Designing a nanobody against a MarR family transcriptional regulator from Roseobacteraceae

The target, a Roseobacteraceae MarR family regulator or possibly one domain of it: MNRDLHARRSAFNDVSRMRSMLFDRMIAPHGITMSQAWLLTQLFIEDDLTQSELAQRMHVGTVAVGGTLNRLEAQGLVERRTDSVDKRAKRVRLTPAAVPVGRAMARCEREINRITYGDIDEGELDAMFATLFRIRENLRAALDAGGADRAVSAPAAS

The starting nanobody, numbered sequentially along its chain: QVQLQESGGGVVGPGGSLRLACAFSGRTFLIPYEAWFRQTPGEERDFVAAISGGSGRTSYGDFVEGRFTITRDNAKNTVNLQMNFLKPEDTADYYCAALVINPEGTLEFYWGQGTQVTVSS

Modelled complex:
């Protein structure tokens, strides 16, 4: 029992870390880093976000987001514009040059998923993810109870 | 699901022009980007052009050299590629593509069936 709990903690961390290492290796030839791809994913999901909104979604500081945005803008993959409502804020949106990069990101994600899950029965995967989603909500609720992620828990999907 | 269908391919002489069209249908989701790629046998698909659904901003592969123009016709629900000053090296299968966010929030890249463009004397 105690050995199982220790092994579970290690597996949690290892799975997340190894998937990230594989993604970074696979995406590197396409001229971007894992952190750049992570930010681009947020904009592919919902474009025209402020730097503050991006930081919230990514659970990182706004300075780190700013540095990543500087590099992405220098590569012509994003652009920043002054927000029409809050003129001290800048809105970030994708350029069409991000499309070939998005293709590469989608291919990398598909291949990593094939490597991760390809030999596992769909029924087992469904059960695993159902449990994992419950675990994620438990953690999200605990973070919200601390007040730190109140803004993250508020945004509605489309 | 998003469905894409190309048309307008054919045979043309060097220096000629063709207009490709891509009709898309399916879900009513915002399609943030539509694009054209091309492929010769045994090669990876090369980026030709893209257009943003929101802003209408365009981007082109380096080999285009100002000869192609991508446009969107919202009334016909099509994305078009006007190809001018065609060269033999433009001979390829041309694929329409869409980068889509599905209902689960996942990035997906959808392809059409392809349309052949042949530039020959």
């Amino acid at each position: 029992m105690n050995r199982d709990l220790h092994a579970r903690r290690s597996a949690f961390n290892d799975v997340s870390r190894m998937r990230s290492m594989l993604f970074d290796r696979m995406i590197a030839p396409h001229g971007i880093t894992m952190s750049q791809a992570w930010l681009l994913t947020q904009l592919f999901i919902e474009d025209d976000l402020t730097q503050s909104e991006l930081a919230q979604r990514m659970h990182v500081g706004t300075v780190a987001v700013g540095g990543t945005l500087n590099r992405l803008e220098a590569q012509g993959l994003v652009e920043r514009r002054t927000d029409s409502v809050d003129k001290r804020a800048k809105r970030v949106r994708l350029t069409p040059a991000a499309v070939p990069v998005g293709r590469a990101m989608a291919r990398c994600e598909r291949e990593i998923n094939r490597i991760t899950y390809g030999d596992i029965d769909e029924g087992e995967l469904d059960a695993m993810f159902a449990t994992l989603f419950r675990i994620r909500e438990n953690l999200r609720a605990a973070l919200d109870a601390g007040g730190a992620d109140r803004a993250v828990s508020a945004p509605a999907a489309s | 699901q998003v469905q894409l269908q190309e048309s307008g391919g054919g045979v043309v002489g060097p220096g000629g022009s063709l207009r490709l069209a891509c009709a898309f249908s399916g879900r009513t989701f915002l399609i943030p980007y539509e694009a054209w790629f091309r492929q010769t046998p045994g090669e990876e698909r090369d980026f030709v052009a893209a257009i943003s659904g929101g802003s209408g901003r365009t981007s082109y592969g380096d080999f285009v050299e100002g000869r192609f123009t991508i446009t969107r016709d919202n009334a016909k629900n099509t994305v078009n590629l006007q190809m001018n000053f065609l060269k033999p090296e433009d001979t390829a299968d041309y694929y329409c593509a869409a980068l889509v966010i599905n209902p689960e929030g996942t990035l997906e890249f959808y392809w059409g069936q392809g349309t052949q463009v042949t530039v020959s004397s």

All structures and changes in binding described here are computer predictions, not laboratory measurements.

The starting design is the first template. In its CDR3, Leu107 rests on the target's Phe44, and Phe109 on the target's Val99 and Arg103. What happens with Leu107Ser and Phe109His together?

Result: The variant is a poorer predicted binder, with no reliable placement on the target. Making both side chains more polar probably weakens hydrophobic packing, though their effects cannot be separated.

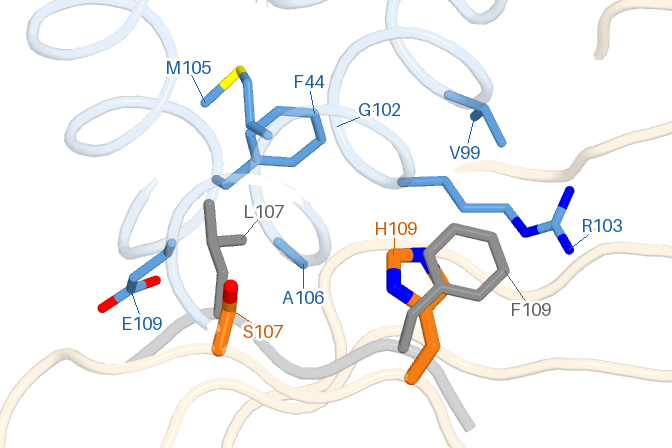
Leu107Ser and Phe109His near target Phe44, Val99 and Arg103, with old side chains gray, new ones orange and target residues blue. Throughout, dashed lines are the polar contacts of just the one model drawn; only those that persist from model to model count as bonds in the text.

Ser59 in CDR2 touches the target's Pro96. How does Ser59Asn fare alongside Phe109Tyr, which adds a hydroxyl to the ring facing target Val99 and Arg103?

Result: The pair is expected to reduce affinity, and the binding position becomes uncertain. Either residue may be too large or polar for its spot.

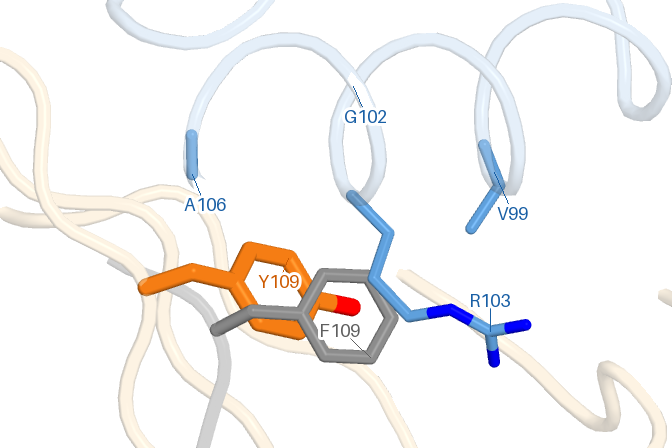
Phe109Tyr with target Val99, Gly102, Arg103 and Ala106.

Arg57 in CDR2 forms a salt bridge with target Glu79 and touches Pro96, while Leu99 in CDR3 contacts target Phe44. What follows from Arg57Asn with Leu99Asn?

Result: The modelled interaction gets weaker, and no dependable pose emerges. The pair removes both a charge and a hydrophobic side chain, and either loss could matter.

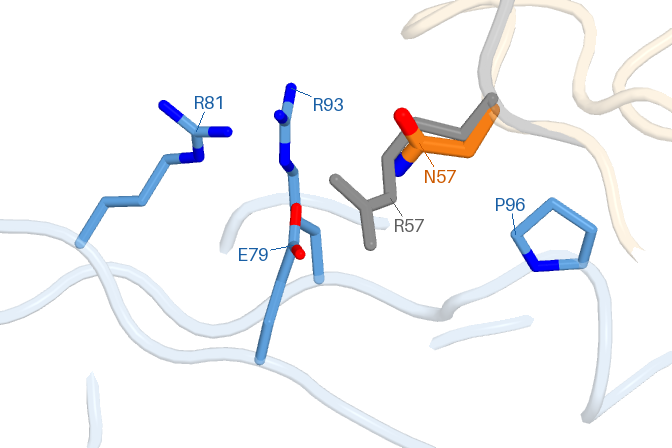
Arg57Asn, overlaid on the template's pose, with target Glu79, Arg93 and Pro96.

Ala50 in CDR2 lies against target Pro96 and Val99. What if Ala50Arg is combined with Phe109Gln, at the contact with target Val99 and Arg103?

Result: This is predicted to be severely damaging, leaving no trustworthy pose. Arginine may not fit where alanine did, and glutamine may suit the nonpolar valine poorly.

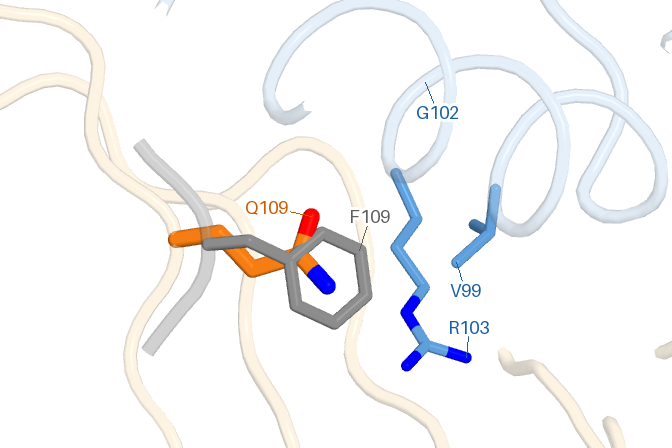
Phe109Gln, overlaid on the template's pose, with target Val99, Gly102 and Arg103.

What does Phe109Met do alone, replacing the ring on target Val99 and Arg103 with a flexible, nonpolar chain?

Result: The variant is a better predicted binder and becomes the template. Met109 keeps only the Arg103 contact, but the binder's Leu99 and Leu107 now reach target Gly102, and its Phe47 reaches target Val99. The slimmer side chain seems to let its neighbors settle closer to the target helix.

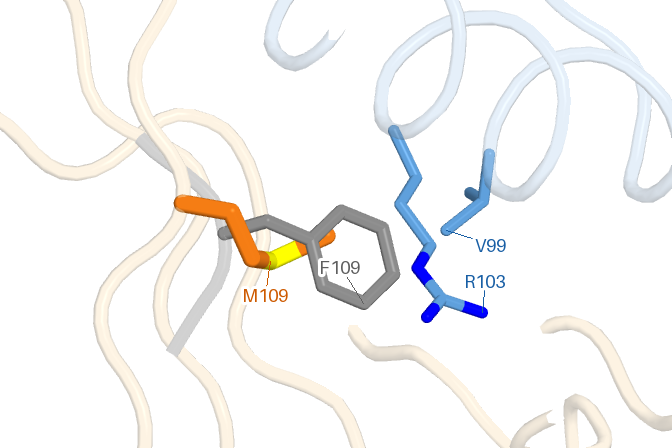
Phe109Met with target Val99 and Arg103.

In this template, Pro32 of CDR1 touches target Phe44. What is the effect of Pro32Arg?

Result: The mutation is expected to enhance affinity and joins Met109 in the template. Arg32 hydrogen bonds to the backbone of target Phe44 and Ile45, which proline, lacking a donor, cannot do. That probably explains the gain, along with new contacts from the binder's Phe37 to target Val99 and from its Ser59 to target Ala97.

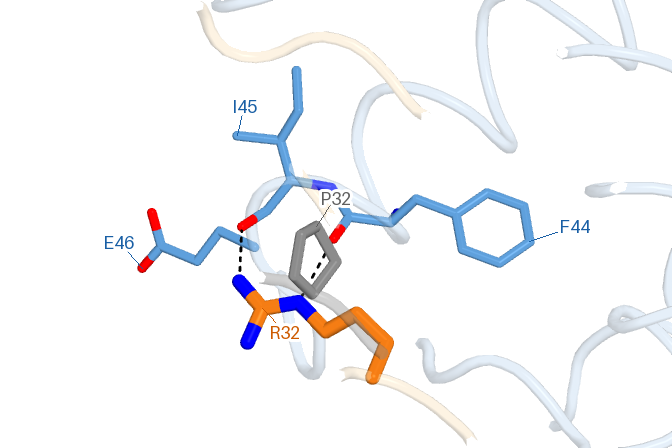
Pro32Arg with target Phe44, Ile45 and Glu46.

The binder's Leu107 now sits against target Phe44, Gly102 and Met105. How does Leu107Asp fare?

Result: The modelled interaction gets much weaker, with no credible pose. Burying a carboxylate on this nonpolar patch would mean shedding water without gaining a partner.

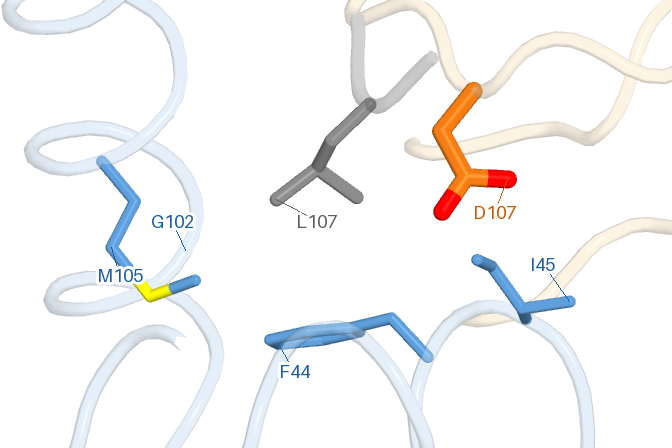
Leu107Asp, overlaid on the template's pose, with target Phe44, Ile45, Gly102 and Met105.

The binder's Leu99 contacts target Phe44, Val99 and Gly102. What comes of enlarging it with Leu99Phe?

Result: The variant is a far poorer predicted binder. The ring keeps target Val99 and Gly102 but trades Phe44 for Arg103. The binder's Arg32 and Ile101 also lose their hydrogen bond and packing, respectively, with Phe44, so the extra bulk appears to disturb that whole side of the interface.

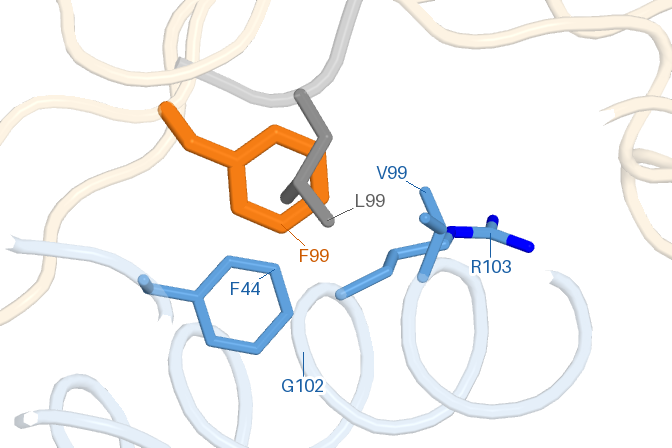
Leu99Phe with target Phe44, Val99, Gly102 and Arg103.

Thr106 in CDR3 only grazes target Glu109, and neighboring Leu107 covers target Phe44, Gly102 and Met105. What about Thr106Lys with Leu107Trp?

Result: The pair is predicted to be damaging. Lys106 finds no lasting partner, and Trp107 exchanges target Met105 for Ala106. The binder's Tyr33, Arg45 and Phe47 each lose a contact, perhaps because tryptophan crowds the interface, though it is not tested alone.

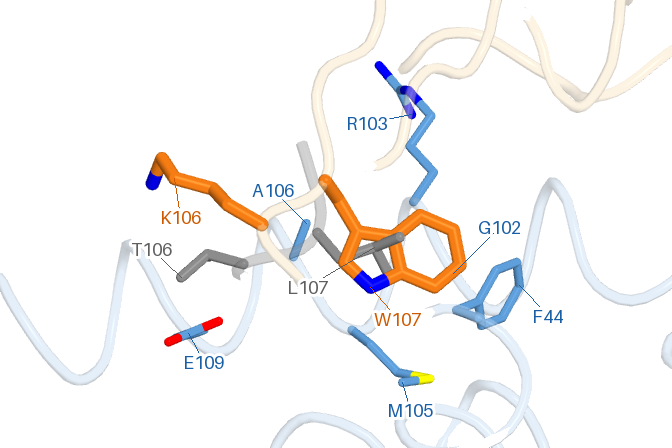
Leu107Trp and Thr106Lys with target Phe44, Gly102, Met105, Ala106 and Glu109.

The binder's Ala35 is just within reach of target Val99. What happens when Ala35Val accompanies Leu107Lys, at the patch around target Phe44?

Result: The combination is expected to reduce affinity. Val35 does meet target Val99, and Lys107 gains a hydrogen bond to target Thr41 and a salt bridge with Glu109. However, it leaves Phe44 and Gly102, and contacts with target Leu94 and Ala97 disappear elsewhere. The polar gains apparently do not repay the lost packing.

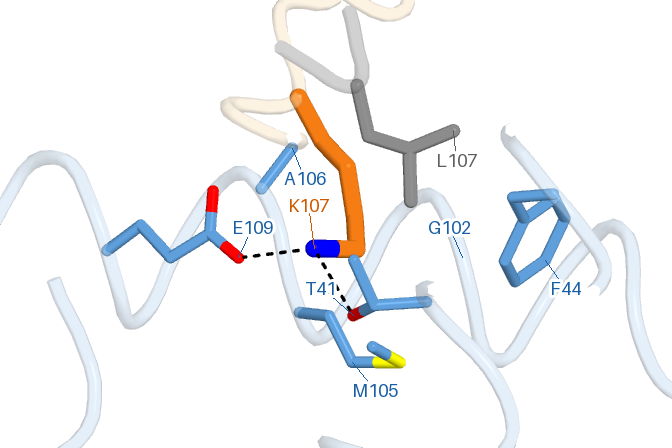
Leu107Lys with target Thr41, Phe44, Met105 and Glu109.

Tyr33 in CDR1 spans target Phe44, Leu94, Pro96 and Val99. What does trimming it with Tyr33Ala do?

Result: The mutation is predicted to be tolerated, with little change, and the template stays as it is. Ala33 only brushes target Val99, while the binder's Arg32 now lies against Phe44. That may compensate, but the contacts do not fully explain why losing the ring costs so little.

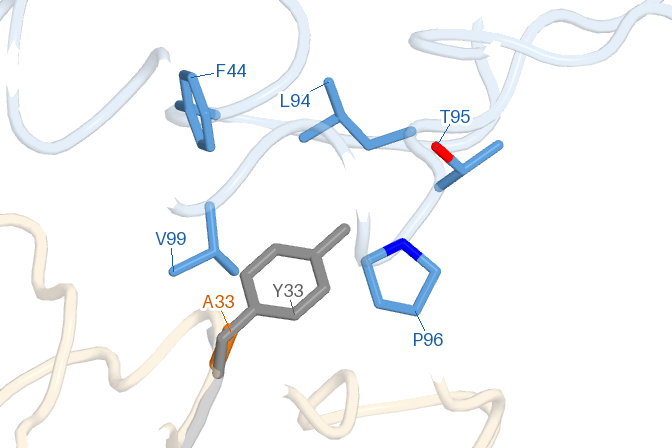
Tyr33Ala with target Phe44, Leu94, Pro96 and Val99.

How does Leu107Lys behave by itself, replacing the leucine on target Phe44, Gly102 and Met105?

Result: The modelled interaction gets much weaker, and the pose is no longer reliable. Charge again seems ill suited here. The milder loss in the earlier pair suggests that Val35 was cushioning the lysine.

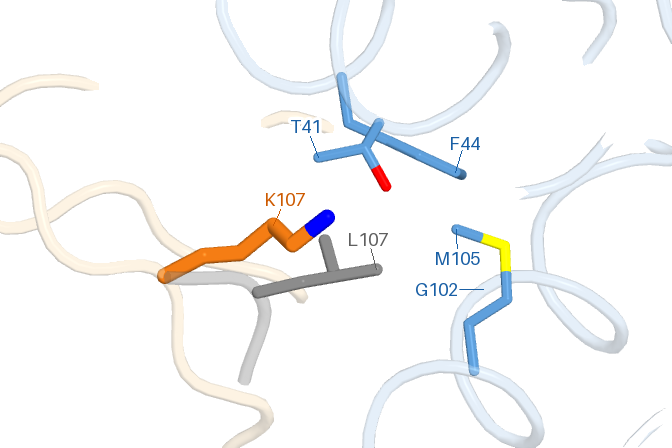
Leu107Lys, overlaid on the template's pose, with target Thr41, Phe44, Gly102 and Met105.

The binder's Met109 rests on target Arg103. With Arg32 now present, what does the reversal Met109Phe do?

Result: It gives a poorer predicted binder. The ring regains target Val99, but the binder's Leu99 and Leu107 both lose target Gly102. This mirrors the forward mutation and supports the idea that methionine makes room for its neighbors.

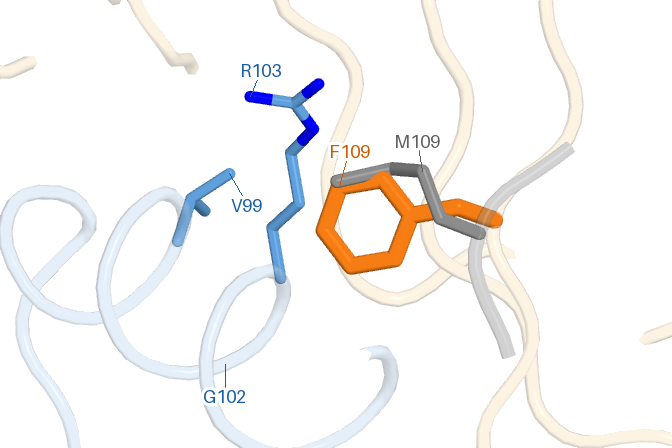
Met109Phe with target Val99, Gly102 and Arg103.

What about Leu107Arg, which brings a longer side chain to target Phe44, Gly102 and Met105?

Result: It is expected to reduce affinity sharply, and no convincing pose is found. With aspartate and lysine, this suggests that the patch disfavors charge of either sign.

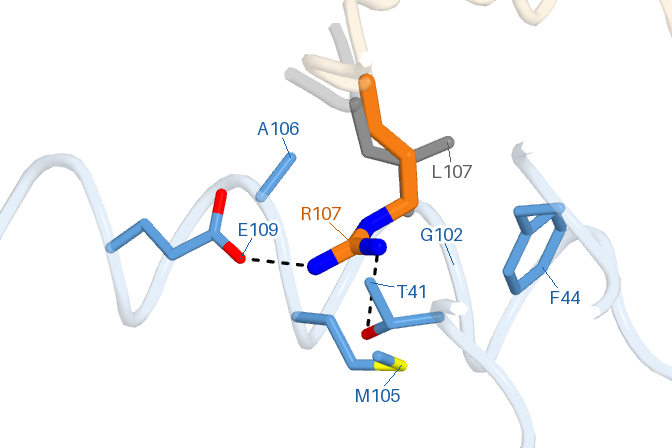
Leu107Arg with target Thr41, Phe44, Gly102, Met105 and Glu109.

Besides pairing with target Glu79, the binder's Arg57 hydrogen bonds to the Leu94 backbone and touches Pro96 and the positively charged Arg93. What follows from Arg57Thr?

Result: Predicted binding is essentially unchanged, and the template keeps arginine. Thr57 retains only the Pro96 contact. Relief from repulsion by Arg93 may offset the lost bonds.

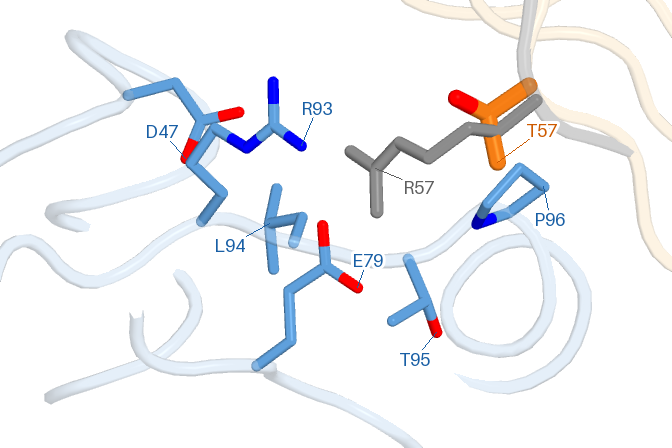
Arg57Thr with target Glu79, Arg93, Leu94 and Pro96.

Ser52 in CDR2 makes only glancing contact with target Pro96. How does Ser52Val fare?

Result: The mutation is predicted to be damaging. Val52 makes no consistent contact, and the nanobody shifts. Some new contacts form, but Arg32 loses its hydrogen bond to target Phe44, and Tyr33 leaves target Pro96. Why the shift happens is not clear from the contacts.

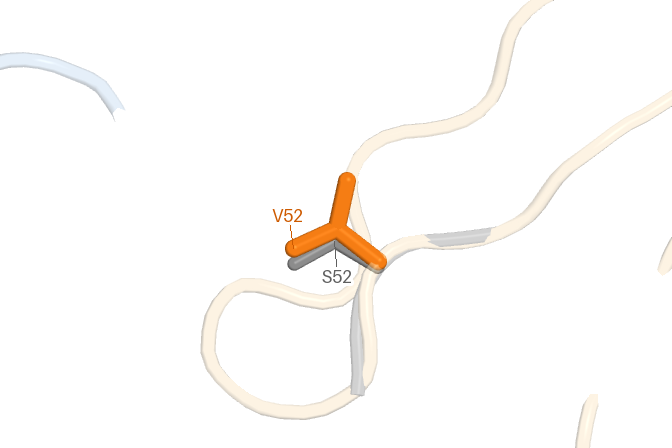
Ser52Val, with the template overlaid on the new pose and no target residue near enough to draw.

The binder's Tyr33 covers target Phe44, Leu94, Pro96 and Val99, and its Ile101 in CDR3 touches target Phe44 and Ile45. What do Tyr33Phe and Ile101Met do together?

Result: The variant is a far better predicted binder and becomes the template. Phe33 keeps tyrosine's contacts and adds target Thr95, while Met101 keeps isoleucine's. The binder's Leu107 reaches target Ala106, and its Arg45 is no longer close to the like charge of target Arg103. Dropping a hydroxyl and adding flexibility may allow a snugger fit, but neither mutation can be credited alone.

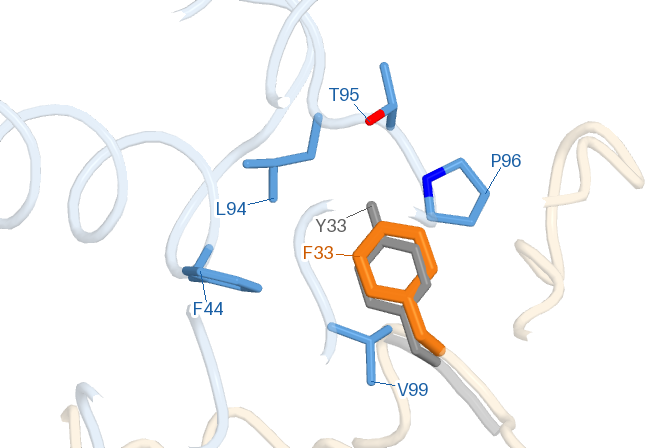
Tyr33Phe with target Phe44, Leu94, Thr95, Pro96 and Val99.

In this template, Arg57 still contacts target Glu79, Arg93, Leu94 and Pro96. What is the effect of Arg57Ser?

Result: It is predicted to be tolerated, with no clear gain or loss, and is not carried forward. Like threonine, serine touches only Pro96, again suggesting that the salt bridge brings little net benefit.

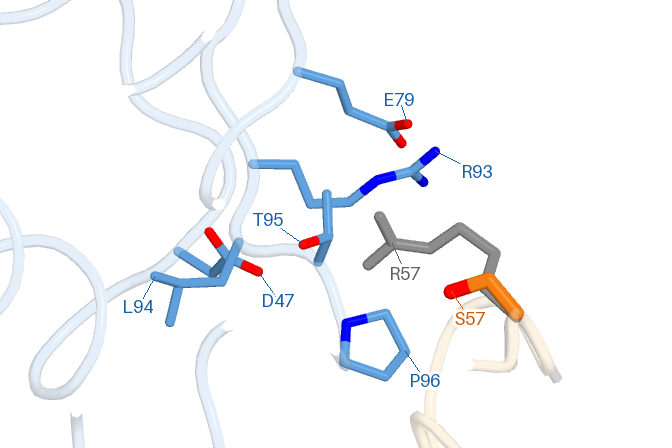
Arg57Ser with target Glu79, Arg93, Leu94 and Pro96.

The best design overall carries Pro32Arg, Tyr33Phe, Ile101Met and Phe109Met. It is a far better predicted binder than the start, and its interface is modelled with confidence.

Its sequence: QVQLQESGGGVVGPGGSLRLACAFSGRTFLIRFEAWFRQTPGEERDFVAAISGGSGRTSYGDFVEGRFTITRDNAKNTVNLQMNFLKPEDTADYYCAALVMNPEGTLEMYWGQGTQVTVSS

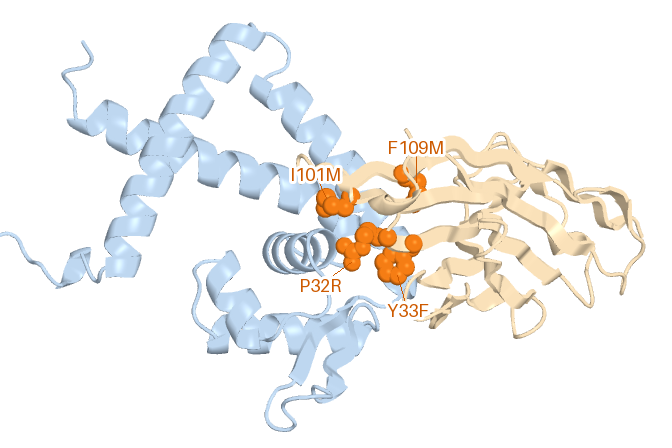
The final complex, with the target pale blue, the binder pale orange and the mutated side chains as orange spheres.

The predictions favor a close, mostly nonpolar fit over the target's Phe44 and the helical surface from Pro96 to Ala106. Leucine is preferred at binder positions 99 and 107, covering target Phe44 and Gly102, and flexible methionine at binder position 109 appears to give both leucines room. Arginine at binder position 32 supplies a hydrogen bond to the target's backbone. Phe33 and Met101 are favored as a pair, although tyrosine at position 33 could give way to alanine at little predicted cost.

Around this core, the binder's framework residues Phe37, Phe47 and Trp111 cover target Val99, Pro100 and Arg103, and its Glu44 pairs with target Arg107, though none of these was varied. Binder position 57 accepts small polar residues as readily as arginine. The predictions argue against charge at binder position 107, phenylalanine at 99 or 109, and valine at 52, and against trading the packing around target Phe44 for polar contacts at the edge.